Swaps in a minibinder against an Alicyclobacillus spore coat protein

The target was a spore coat protein from Alicyclobacillus, or possibly one domain of it.

Target sequence: MQPLTSKELDYIADSLNNEDLLIKRCATVASQAQSQVVKNLCNQLVQQHMQNYTQIQNMLQQHSNLAPTQPQ

Starting sequence of the 89-residue binder: MSEIKEELQEIVDEVIDEVKEEFKDHPPIAAILGGLISNLRQFLEAFNELDKSAQKEVSFPLIDQFQALTSSLDPSIRDRLIEELMRLI

Predicted structure:
């Protein structure tokens, strides 16, 4: 496993921010929607983006634990 | 109007191709992209089955997801793709 590049770190940081925005946006739409179909879809989207956020955090943590502390 | 589904698919496919090319040499990003692409395809499939009123209710989440996926692309390509999306929805 290699350290993350600057471009990769920027993308990951942006992706975490975007997933957080999408979670909040989808939750707002789910609460306000007129139709049950839209409510169901947006609640599903909330769950998907929460999973994305966790997976991205885990990948960042894995690379951070290896790269910054390696003696080489 | 009746071809919105096909035009959205073409735009989504172009976004996917551009993002995959941008990060083809970045394996850690490929895992993230796979998930985002899968989510976008599932959302688009659901979106195309909604009536027009319901589509309007979810237009901002769709635009947000598109912006998230395209944010790393060349600004001229990104802006064109987002403008095409906004025209269709």
């Amino acid at each position: 496993m290699q350290p993350l590049t600057s471009k990769e770190l920027d993308y990951i940081a942006d992706s975490l921010n975007n997933e957080d925005l999408l979670i909040k946006r989808c939750a707002t739409v789910a609460s306000q929607a007129q139709s049950q179909v839209v409510k169901n879809l947006c609640n599903q989207l909330v769950q998907q983006h929460m999973q994305n956020y966790t997976q991205i955090q885990n990948m960042l943590q894995q690379h951070s634990n290896l790269a910054p502390t390696q003696p080489q | 109007m009746s071809e919105i589904k096909e035009e959205l698919q073409e735009i989504v496919d172009e976004v996917i191709d551009e993002v995959k090319e941008e990060f083809k040499d970045h394996p850690p990003i490929a895992a993230i992209l796979g998930g985002l692409i899968s989510n976008l395809r599932q959302f688009l499939e659901a979106f195309n089955e909604l009536d027009k009123s319901a589509q309007k209710e979810v237009s901002f989440p769709l635009i947000d997801q598109f912006q998230a996926l395209t944010s790393s692309l060349d600004p001229s390509i990104r802006d064109r793709l987002i403008e095409e999306l906004m025209r269709l929805i």

All structures and outcomes here were predicted by computation, and none was measured.

The first mutant carried H26M. In the starting design, which served as the template, loop residue H26 lay against target E8 and hydrogen-bonded to it. The mutant was predicted to bind more loosely. Methionine touched target K7 and E8 but made no hydrogen bond, which may explain the decline.

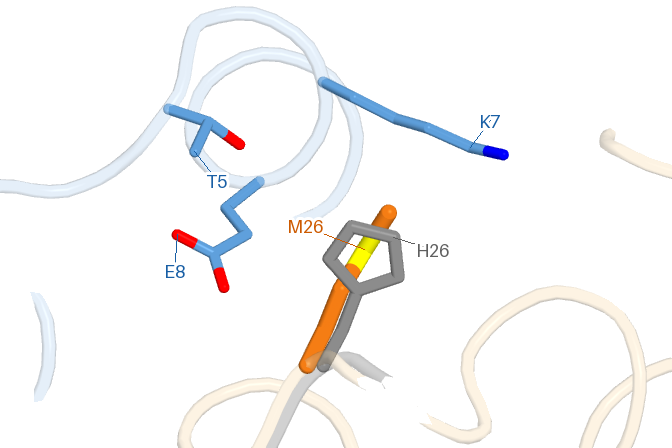
H26M near target T5, K7 and E8, with the old side chain gray, the new one orange and target residues blue. Dashes in these pictures mark polar contacts in a single prediction; the text follows the consensus of the predictions, so the two can differ.

V58W changed a valine in the binder's third helix that rested on target V38. With this swap, the modelled association deteriorated sharply. The mutant could not be placed reliably on the target, perhaps because tryptophan was too bulky for the space.

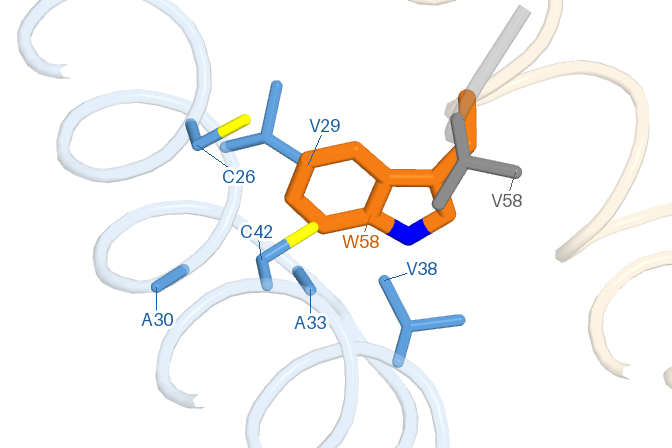
V58W overlaid on the template's pose, with target V29, A33 and V38.

A68I, in the same helix, replaced an alanine touching target N18. When isoleucine went in, predicted affinity fell steeply. It reached target N18, L21, L22 and R25 and made a backbone hydrogen bond to N18, but binder E22 lost its salt bridge to target K7, and binder Q42 its hydrogen bond to target Q48. The added bulk probably shifted the fit.

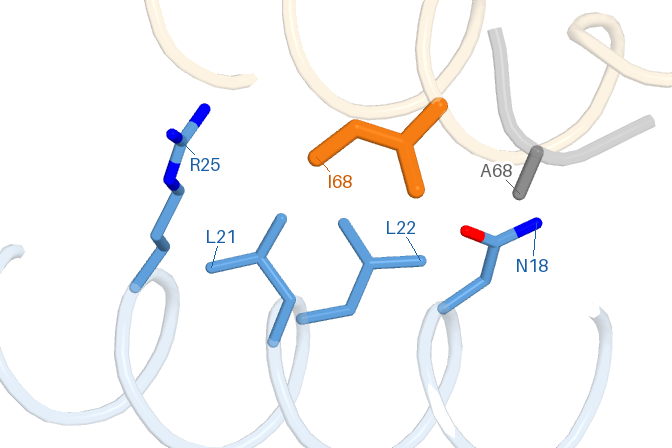
A68I beside target N18, L21, L22 and R25.

L50F altered a loop leucine in contact with target V37. Relative to the template, it was predicted to strongly disfavor complex formation. No dependable binding arrangement emerged, so a poor fit for the rigid ring was only a guess.

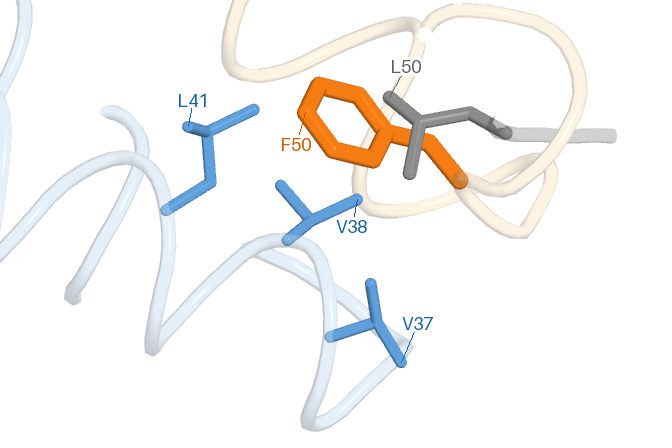
L50F overlaid on the template's pose, with target V37, V38 and L41.

A54D changed a third-helix alanine that only grazed target V38. Here the computed affinity climbed. Aspartate lay against V38 and hydrogen-bonded to S35 in a target loop, although binder E57 lost touch with target A33. A short polar side chain seemed to suit this edge of the hydrophobic patch, and the mutant became the template.

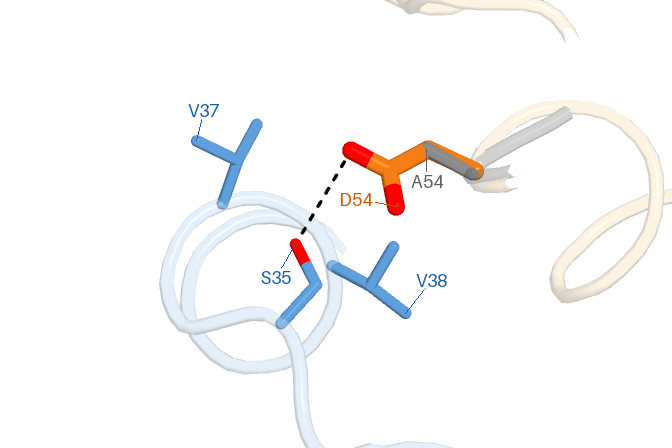
A54D beside target S35, V37 and V38.

L50F was then made in this template, where the leucine just brushed target V37 and L41. Binding was predicted to be much looser. Again the complex was uncertain, suggesting that light contact did not mean room for a ring.

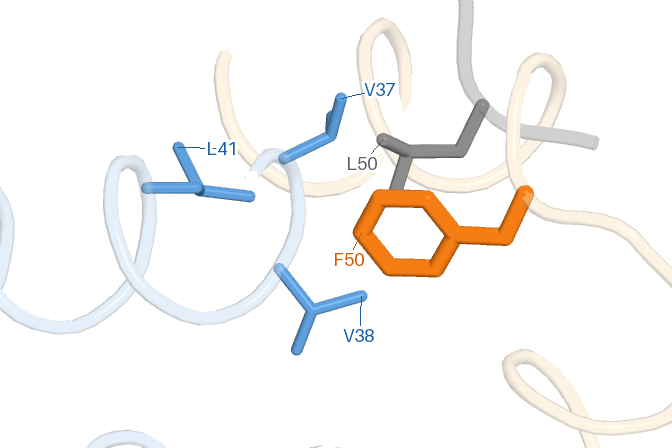
L50F beside target V37, V38 and L41.

E57R reversed the charge of a third-helix residue lying against target V38. With it, the modelled association weakened greatly. Arginine left V38 and only skimmed target V29. The lost packing may have mattered, though the contacts did not explain so large a drop.

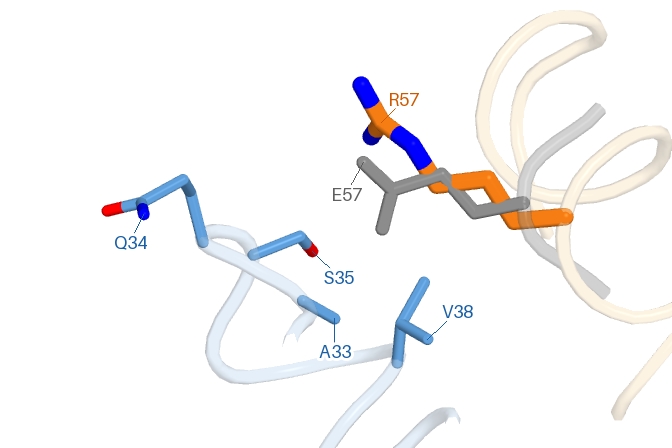
E57R near target A33, Q34, S35 and V38.

L36V shortened a second-helix leucine in faint contact with target Y11, E19 and N52. Predicted affinity fell a long way. Valine settled against target N52 and I56, while binder F23, H26 and P28 lost packing with target K7, E8 and L4, respectively. F23 moved to target E8 and I12, suggesting that the binder had reseated itself.

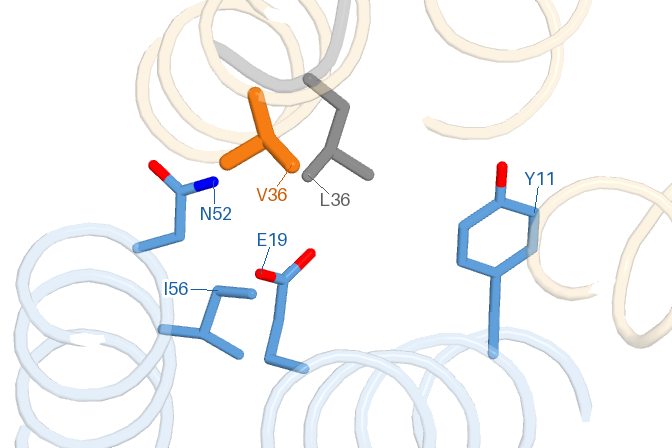
L36V among target Y11, E19, N52 and I56.

F43V removed a second-helix ring that sat against target L41 and L45. The swap was predicted to disfavor the complex heavily. It gave no trustworthy pose, and valine was probably too small to cover those leucines.

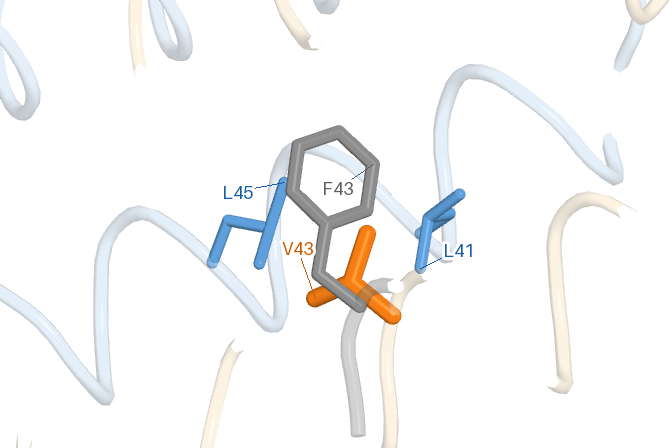
F43V beside target L41 and L45.

D54L replaced the aspartate that touched target V38 and hydrogen-bonded to target S35. Computed affinity dropped sharply, and the binder's placement became uncertain. Leucine, like the original alanine, had no side-chain group to bond with S35, and its greater bulk may have added a clash.

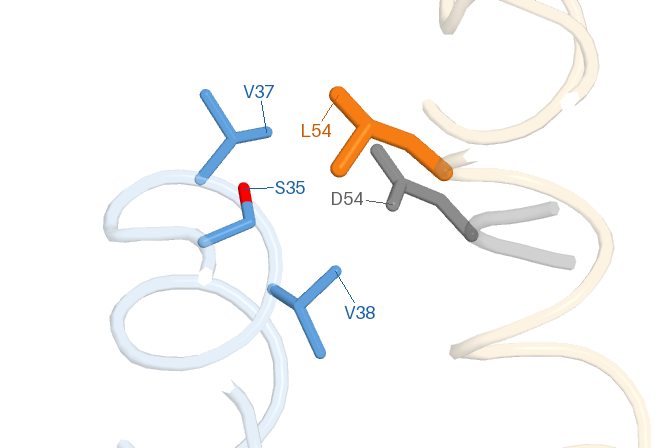
D54L beside target S35, V37 and V38.

P28H changed a proline early in the second helix, nestled against target L4, E8, M59 and H63. The mutant was predicted to bind far more loosely. Histidine kept no consistent target contact, and binder H26 and I29 lost their packing with target E8. Proline's compact ring probably helped seat this end of the helix.

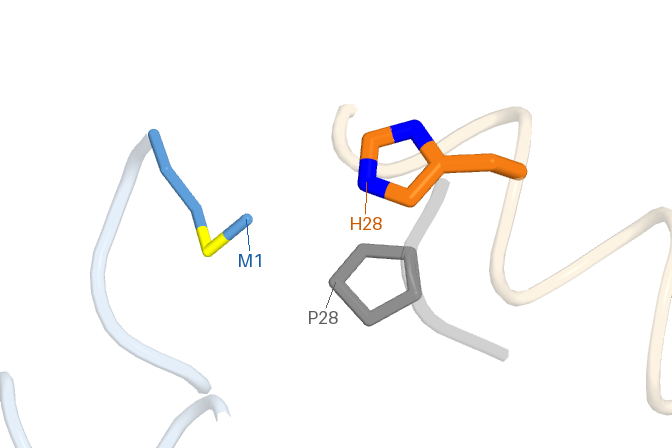
P28H near target M1, with the template superimposed on the mutant's pose.

H26N returned to the histidine that packed and hydrogen-bonded with target E8. With asparagine, the modelled association deteriorated greatly. The hydrogen bond survived but the packing did not, and binder P28 came away from target L4 and E8. Taken with H26M, this suggested that the position needed both interactions.

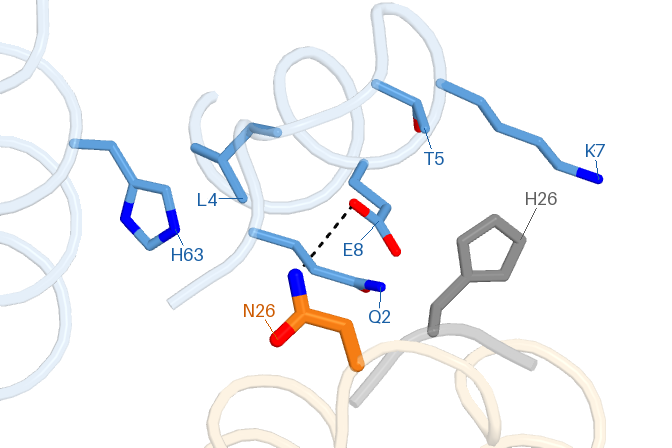
H26N near target L4, K7, E8 and H63.

L36I revisited the leucine that lightly touched target Y11, E19 and N52. Predicted affinity fell steeply. Like valine, isoleucine met target N52 and I56, and binder F23, H26 and P28 lost the same contacts. Both residues branch next to the backbone, so shape probably mattered more than size.

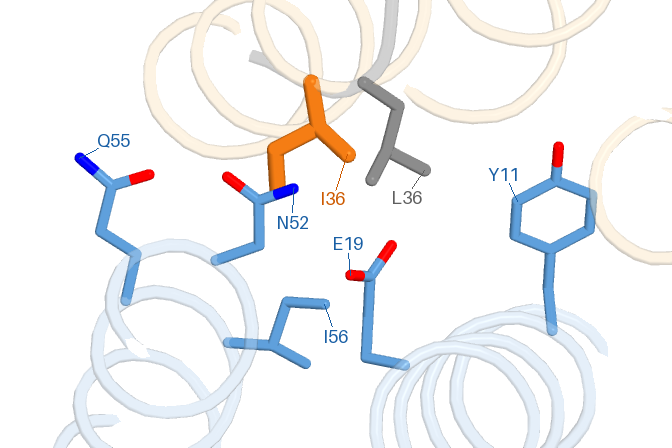
L36I among target Y11, E19, N52 and I56.

F43R put a charge in place of the ring covering target L41 and L45. It was predicted to strongly disfavor complex formation, and no reliable pose was found. Together with F43V, this implied a need for both bulk and hydrophobicity.

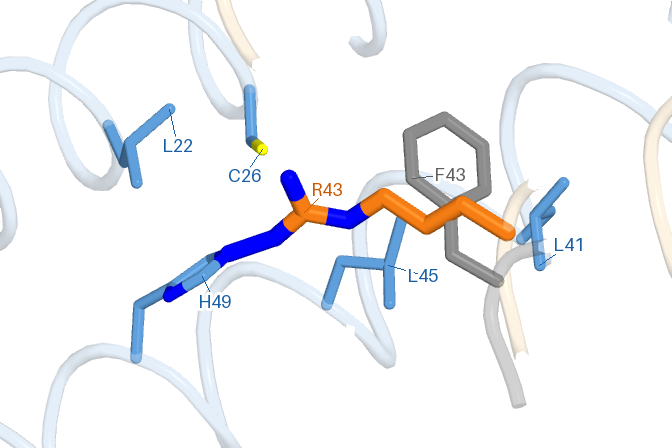
F43R near target L22, L41, L45 and H49.

A68S added a hydroxyl to the alanine beside target N18. Computed affinity was roughly preserved. Serine kept the contact and added a hydrogen bond to N18, seemingly small enough to fit where isoleucine had not. With no clear gain, the template kept alanine.

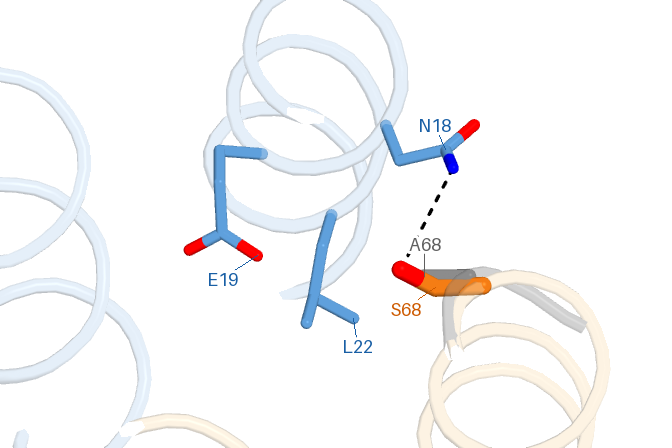
A68S beside target N18, E19 and L22.

L33K replaced a second-helix leucine resting on target Y11. The mutant was predicted to bind more tightly and became the template. Lysine itself made no lasting target contact. Elsewhere, binder I32 gained contact with target S15, binder L50 with target V37, and binder S71 hydrogen-bonded to target D14. The binder's salt bridge and packing with target K7 were lost, as was contact between its P28 and target E8. The benefit was probably indirect, through a changed fit.

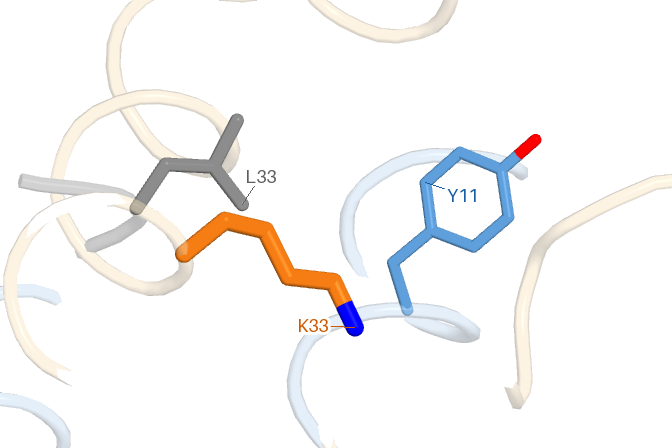
L33K beside target Y11.

N39T changed a second-helix asparagine that touched target H49 and hydrogen-bonded to target N52. With it, the modelled association weakened. Threonine kept both interactions, but the I32 and L50 contacts gained with L33K disappeared, along with that between binder F60 and target R25. New contacts elsewhere, including a hydrogen bond from binder Q65 to target H49, apparently did not compensate.

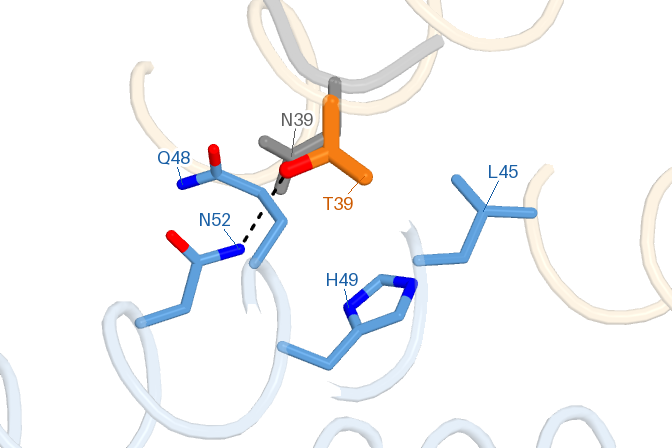
N39T beside target L45, Q48, H49 and N52.

The best design therefore carried A54D and L33K. It was predicted to bind far better than the start, with a confidently modelled interface.

Final sequence: MSEIKEELQEIVDEVIDEVKEEFKDHPPIAAIKGGLISNLRQFLEAFNELDKSDQKEVSFPLIDQFQALTSSLDPSIRDRLIEELMRLI

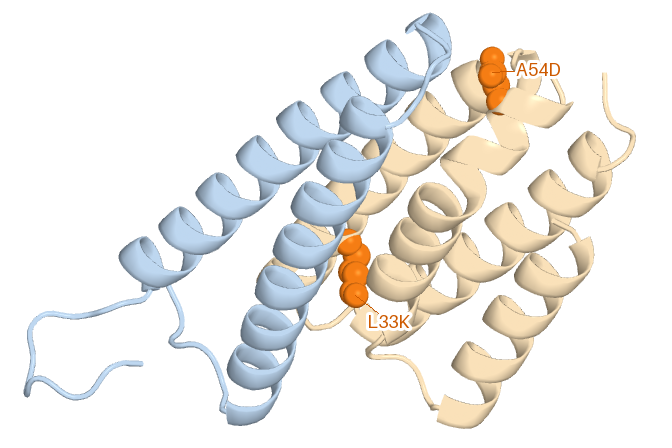
The final complex, with the target pale blue, the binder pale orange and the changed side chains as orange spheres.

The predictions favored closely fitted hydrophobic side chains on the target's V37, V38, L41 and L45: a large aromatic at binder position 43, leucine at 50 and valine at 58. At the edge of that patch, they favored D54 for its hydrogen bond to target S35, and glutamate over arginine at 57. Toward the target's N-terminus, they favored binder H26 against target E8 and compact P28 against target L4 and M59. Position 68, facing target N18, suited a small residue, and position 33 did better with lysine than leucine.

Other parts of the modelled interface were never swapped, so their preferences remained open. These included binder I29 and I32 on target Y11, I12, I56 and M59, binder F60, P61 and D64 around target R25, and binder S71 and S72 bonding to target D14.

The predictions argued against aromatic rings at binder positions 50 and 58, leucine at 54, and side chains branched next to the backbone at 36, 39 and 68. A new local contact was not worth having when it appeared to unsettle the rest of the interface.